Minibinder design against the ApaG domain of human polymerase delta-interacting protein 2

Target sequence: RETTENIRVTVIPFYMGMREAQNSHVYWWRYCIRLENLDSDVVQLRERHWRIFSLSGTLETVRGRGVVGREPVLSKEQPAFQYSSHVSLQASSGHMWGTFRFERPDGSHFDVRIPPFSLESNKDEK

Starting binder sequence: MLSKEEKLKILEKETLAKIIALHDKMKKAKQKFFDDLKEKGIDYEEFEPSDELNEELNKLMKEINDLLWEYDEKADKIEQ

Folding the sequences together gives this model.
Amino acid sequence: RETTENIRVTVIPFYMGMREAQNSHVYWWRYCIRLENLDSDVVQLRERHWRIFSLSGTLETVRGRGVVGREPVLSKEQPAFQYSSHVSLQASSGHMWGTFRFERPDGSHFDVRIPPFSLESNKDEK
Amino acid sequence: MLSKEEKLKILEKETLAKIIALHDKMKKAKQKFFDDLKEKGIDYEEFEPSDELNEELNKLMKEINDLLWEYDEKADKIEQ
Repeated sequence: RETTENIRVTVIPFYMGMREAQNSHVYWWRYCIRLENLDSDVVQLRERHWRIFSLSGTLETVRGRGVVGREPVLSKEQPAFQYSSHVSLQASSGHMWGTFRFERPDGSHFDVRIPPFSLESNKDEK
Repeated sequence: MLSKEEKLKILEKETLAKIIALHDKMKKAKQKFFDDLKEKGIDYEEFEPSDELNEELNKLMKEINDLLWEYDEKADKIEQ
């Protein structure tokens, strides 16, 4: 959980399992993100920028417009937006973090930090 | 002399090595805590971590988070 410019970001990851494909192991997680506008100003999520470290030594960067095909508007009437997505690694652990880019009504932009979270497998749960 | 791609790969390797070392420290701290409980005959599967262990783990997690953001700052400068 982290707050940047009155936007609170909460991330909850879930390990979903591992499967074998063509002699490789693919581990995957679902993550739920909640965005909350703590201010009365209207803002709109325009871009996401993810970085994903695998502890096996890989870094991936993902950039795109919106999230889950949407560019939600956070207003006083609807200050929260929640979504889930998924990520896979060929390693049993890693880190994921990045930024969301929001737009103000005047057309200016600002970046909101997505708190780093660990991608951990259940078999290391204890 | 080095390309942007080469600079980014070097930064990536340096950052990853530091993160792995911090994960090793976290693993060792957890292991020491549970070894101490086992030595005392306490069933650690039902035991919550001590405040001391939580403080150390939180410190190490903060160091990891700082390294991840430091990577972002350095990578952005290279790509400019």

All structures and outcomes here come from computation, and none was measured by experiment.

Trial 1. In our computational screen, editing binder Trp69 to Asp is predicted to weaken binding. The edit replaces a large aromatic ring on helix 2 with a short, charged side chain. Neither this variant nor the starting design docks reliably, so contacts cannot explain the loss. The starting design remains the template, the best design so far.

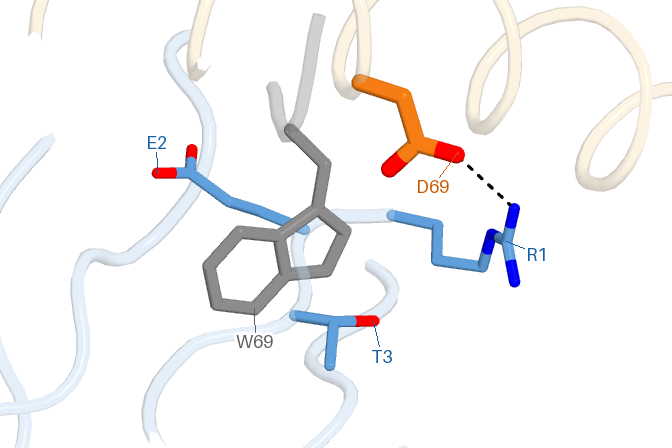
Trp69 to Asp with target Arg1, Glu2 and Thr3, the old binder overlaid on the new pose, with the old side chain gray, the new one orange and target residues blue. Dashes in these pictures mark polar contacts in a single prediction; a bond that most other predictions lack is treated as absent in the text.

Trial 2. Relative to the template, editing binder Glu12 to Lys and Phe33 to Trp seems to leave predicted complex formation about the same. Both positions lie on helix 1. The binder's placement is still uncertain, so the result says little about either, and neither edit is kept.

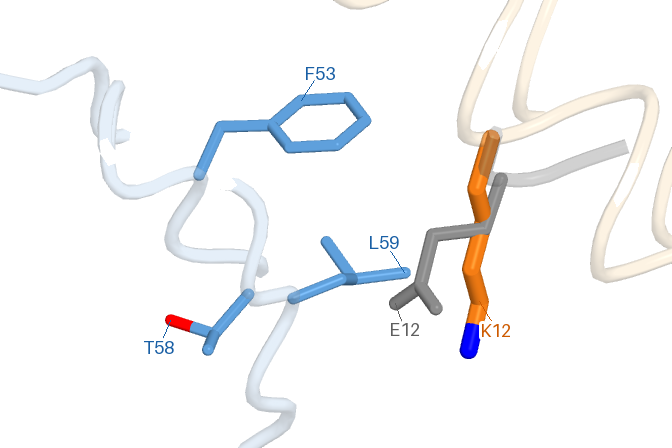
Glu12 to Lys, with target Phe53, Thr58 and Leu59.

Trial 3. Modeling suggests that, upon editing His23 to Tyr and Glu45 to Phe, the binder loses affinity for the target. The new rings, on helix 1 and in a loop respectively, yield no dependable binding mode from which to read a cause. The template stays.

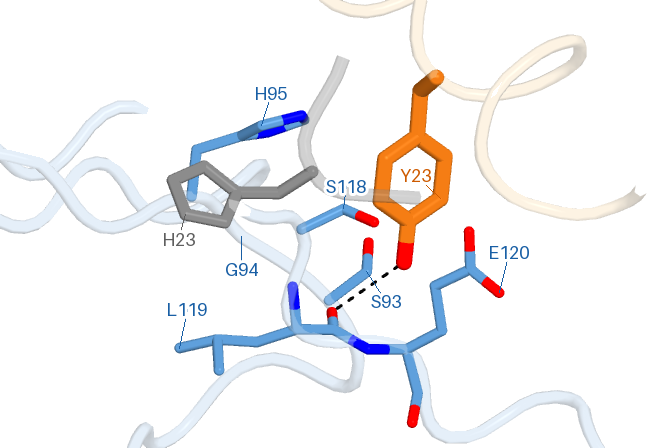
His23 to Tyr, with the old binder overlaid on the new pose and target residues including His95 and Ser118.

Trial 4. In our screen, editing binder Phe34 to Tyr and Tyr71 to Phe is predicted to strengthen binding. A defined interface appears, with Phe71 on helix 2 resting against target strand residues Arg51, Leu59 and Trp97. Their flat and nonpolar surfaces suit an aromatic ring. Tyr34, on helix 1, makes no consistent target contact, but the edits come together and neither can take the credit alone. Both enter the template.

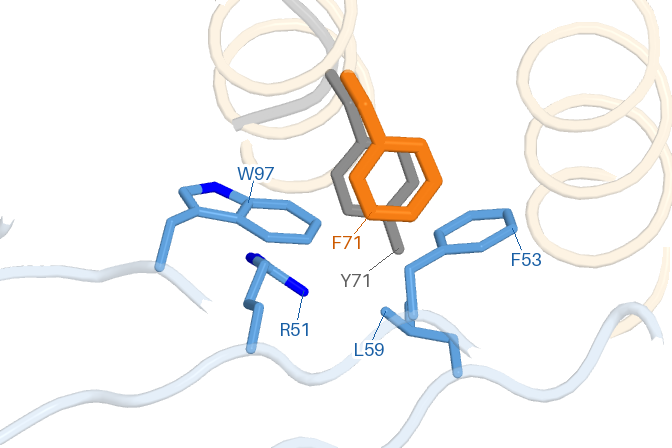
Tyr71 to Phe, with target Arg51, Phe53, Leu59 and Trp97.

Trial 5. Relative to the template, editing binder Glu12 to Lys and Glu46 to Asp seems to disfavor complex formation in the model. Position 12 lies against target Leu59 before and after, and loop position 46 has no regular partner in either form. Elsewhere the packing shifts: binder His23 trades target Leu55 for His95, while binder Ile64 loses target His95. Target Phe53 exchanges binder Leu16 for Leu68 and Phe71. This arrangement may fit less well, though its cause is unclear. Both edits are dropped.

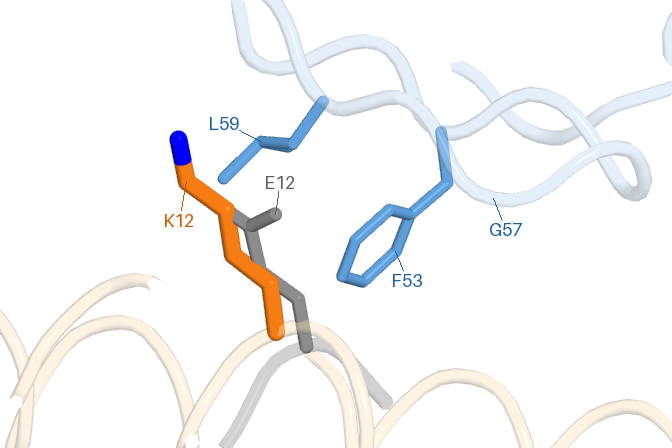
Glu12 to Lys, with target Phe53, Gly57 and Leu59.

Trial 6. Modeling suggests that, upon editing Asp24 to Asn, Phe71 to Tyr and Asp72 to Ser, the binder gains affinity. The restored Tyr71 touches the same target residues as Phe did, so the interface does not require Phe there. Next to it, Asp72 had lain against target Arg51 and Trp97, with a salt bridge to the first and a hydrogen bond to the second. The smaller, neutral Ser72 hydrogen-bonds to both. Binder Glu79 gains a salt bridge to target Arg63, while Asn24 on helix 1 has no stable target contact. A compact hydroxyl may suit position 72, but its effect is not isolated. All three edits carry forward.

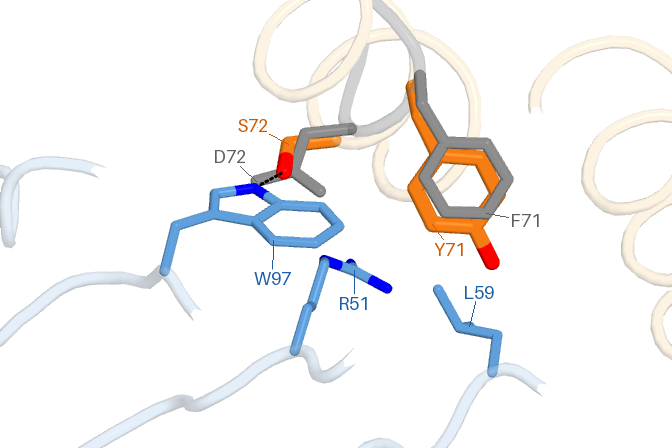
Phe71 to Tyr and Asp72 to Ser, with target Arg51, Leu59 and Trp97.

Trial 7. In our screen, editing binder Glu12 to Lys and Leu53 to Ile is predicted to weaken binding. Glu12 rests on target Leu59 and hydrogen-bonds to its backbone, whereas Lys12 only grazes that region. Binder position 53, on helix 2, has no persistent target contact either way. Binder Lys27 gains a salt bridge and other contacts with target Asp124, but binder His23 and Ile64 lose their interactions with target His95, and binder Trp69 leaves target Pro116. These losses plausibly outweigh the new charge pair. The template is unchanged.

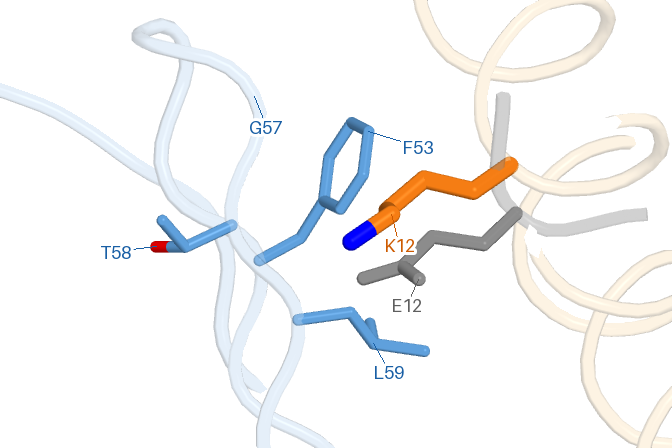
Glu12 to Lys, with target Phe53, Gly57, Thr58 and Leu59.

Trial 8. Relative to the template, editing binder Leu16 to Ala and Phe33 to Trp seems to favor predicted complex formation. Ala16, on helix 1, still meets target Phe53 and Gly57 with just a methyl group, and position 33 still has no steady partner on the target. Binder Met61 now reaches target His95 and binder Glu79 forms a salt bridge with target Arg51, although binder Tyr71 loses target Trp97. Less bulk at position 16 may let the helices settle better, but Trp33 could contribute indirectly. Both edits are kept.

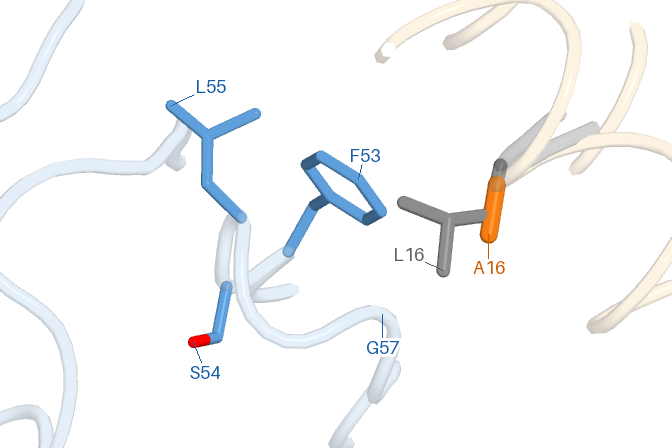
Leu16 to Ala, with target Phe53, Ser54, Leu55 and Gly57.

Trial 9. Modeling suggests that, upon editing Met61 to Asp and Ile64 to Ala, the binder loses affinity. Both original side chains extend from helix 2 onto target His95, and neither replacement holds that contact. Binder His23 picks up packing against target His95, and binder Ser72 a hydrogen bond to target Arg51. These apparently do not make up for the lost nonpolar cover around the target histidine. The edits are discarded.

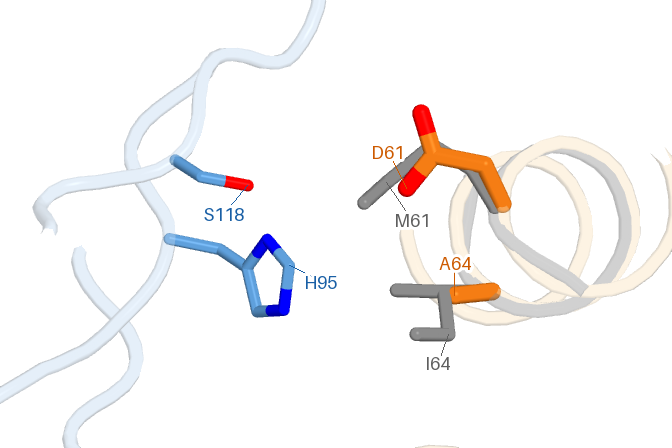
Met61 to Asp and Ile64 to Ala, with target His95 and Ser118.

Trial 10. In our screen, editing binder Glu12 to Arg, Ala16 to Tyr and Ser72 to Gln is predicted to weaken binding greatly. The binder can no longer be placed with confidence. In the template, Glu12 engages target Leu59, Ala16 sits against target Phe53 and Gly57, and Ser72 hydrogen-bonds to target Trp97. Every replacement is larger, and crowding is plausible where Ala and Ser already reach the target, though no single edit can be blamed. None is kept.

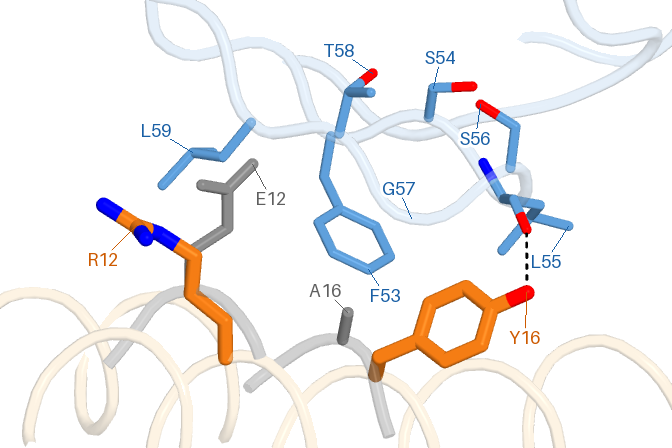
Ala16 to Tyr and Glu12 to Arg, with the target segment from Phe53 to Leu59.

Trial 11. Relative to the template, editing binder Tyr71 to Trp seems to strongly disfavor complex formation in the model. Tyr71 lies against target Arg51 and Leu59, whereas Trp71 keeps Leu59, gives up Arg51 and meets target Phe53 and Trp97. Binder Glu12, Ala16 and Met61 lose their packing against target Leu59, Gly57 and His95, respectively. New hydrogen bonds from binder Tyr44 to target Lys126 and binder Ser72 to target Arg51 do not compensate. The loss belongs to this one edit, perhaps because the larger ring unseats both helices. Tyr71 stays.

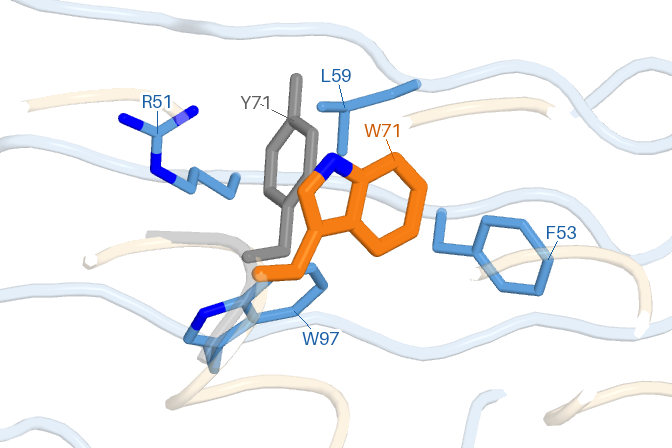
Tyr71 to Trp, with target Arg51, Phe53, Leu59 and Trp97.

Trial 12. Modeling suggests that, upon editing Leu68 to Phe and Ser72 to Gln, the binder loses a great deal of affinity. In the template, Leu68 on helix 2 nestles among target His95, Trp97 and Pro116, and both its backbone and binder Ser72 hydrogen-bond to that tryptophan. The variant has no reliable binding mode. Either larger side chain could disturb this close fit, and both are rejected.

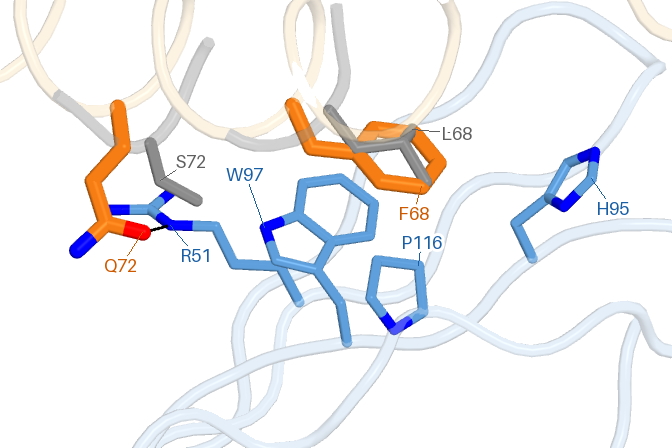
Leu68 to Phe and Ser72 to Gln, with target Arg51, His95, Trp97 and Pro116.

Trial 13. In our screen, editing binder Thr15 to Phe and Leu68 to Trp is predicted to weaken binding sharply. Thr15, on helix 1, touches target Leu59 in the template, but the variant's placement is too uncertain to assign contacts. A second large loss with a ring at position 68 suggests limited room beside target Trp97 and Pro116, although each ring comes with another enlarging edit. The template stands.

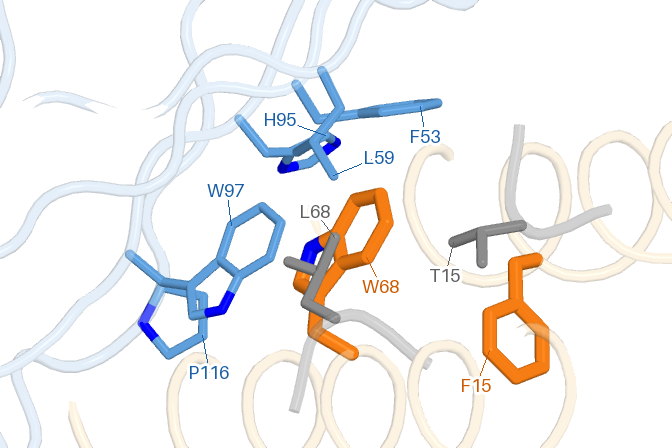
Leu68 to Trp and Thr15 to Phe, with target Phe53, Leu59, His95, Trp97 and Pro116.

Trial 14. Relative to the template, editing binder Glu12 to Arg seems to slightly favor predicted complex formation. Arg12 stays against target Leu59 but lacks the hydrogen bond to its backbone. Binder Tyr71 regains target Trp97, while binder Ala16 loses target Phe53, an exchange that does not clearly explain the small gain. The result points toward Tyr16 or Gln72 as the source of the loss in trial 10. Arg12 joins the template.

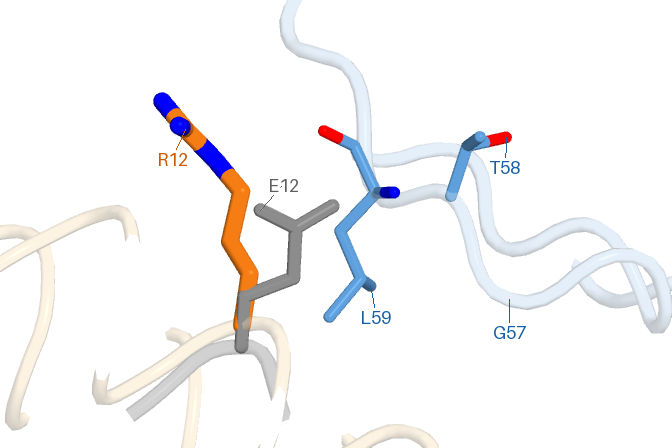
Glu12 to Arg, with target Gly57, Thr58 and Leu59.

Trial 15. Modeling suggests that, upon editing Arg12 to Lys and Phe47 to Ala, the binder gains a little affinity. Lys12 keeps the packing against target Leu59 and restores a hydrogen bond to its backbone. Binder loop position 47 has no lasting target contact before or after. The hydrogen bond may help, but Lys12 is never tested alone and also appears in trials 2, 5 and 7 without a gain, so any benefit may depend on the surrounding sequence. Both edits are kept.

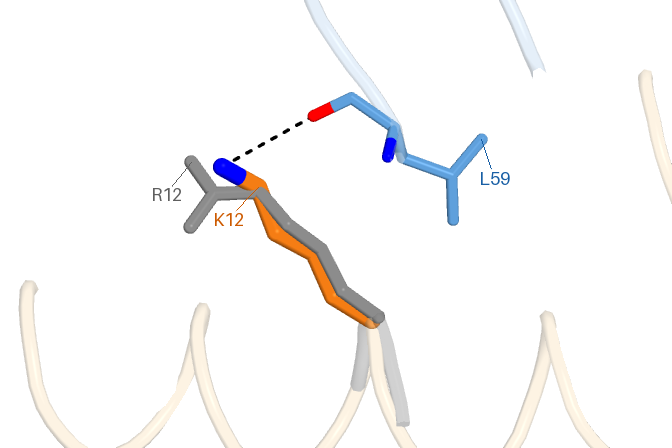
Arg12 to Lys, with target Leu59.

The best design overall is that of trial 15: MLSKEEKLKILKKETAAKIIALHNKMKKAKQKWYDDLKEKGIDYEEAEPSDELNEELNKLMKEINDLLWEYSEKADKIEQ

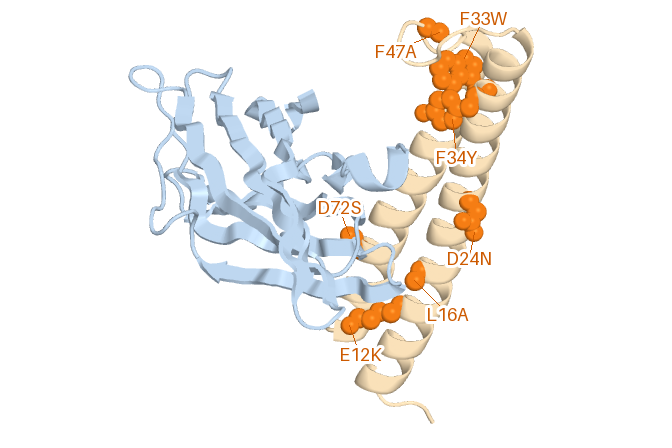
The final complex, with the target pale blue, the binder pale orange and side chains that differ from the start as orange spheres.

This binder carries Glu12 to Lys, Leu16 to Ala, Asp24 to Asn, Phe33 to Trp, Phe34 to Tyr, Phe47 to Ala and Asp72 to Ser. It is predicted to bind far better than the start, with moderate confidence in the modeled interface. Its positions 24, 33, 34 and 47 make no consistent target contact, and their individual value is unresolved.

On binder helix 2, the predictions favor a largely nonpolar face: Met61 and Ile64 against target His95, Leu68 among target His95, Trp97 and Pro116, and Trp69 across target Trp97, Gly98, Arg113 and Pro116. Binder Asn65 also touches that proline. Position 71 suits a Tyr- or Phe-sized ring against target Arg51, Leu59 and Trp97. Further along, the favored designs have a small hydrogen-bonding Ser72 beside target Trp97, and the acidic binder residues Asp76 and Glu79 pair with target Arg51.

On binder helix 1, the predictions favor a long side chain such as Lys or Arg at 12 and a compact Thr15, both against target Leu59, with a small Ala16 beside target Gly57. Binder Ile19 covers target Phe53, and binder His23 touches target Leu55 while hydrogen-bonding to target His95.

The predictions argue most directly against Trp at binder position 71. With less certainty, because the edits come in groups, they also disfavor aromatic rings at 15, 16 and 68, Gln at 72, and removal of the nonpolar bulk at 61 and 64. Asp at 69 fares poorly too, though only in a design whose placement is uncertain.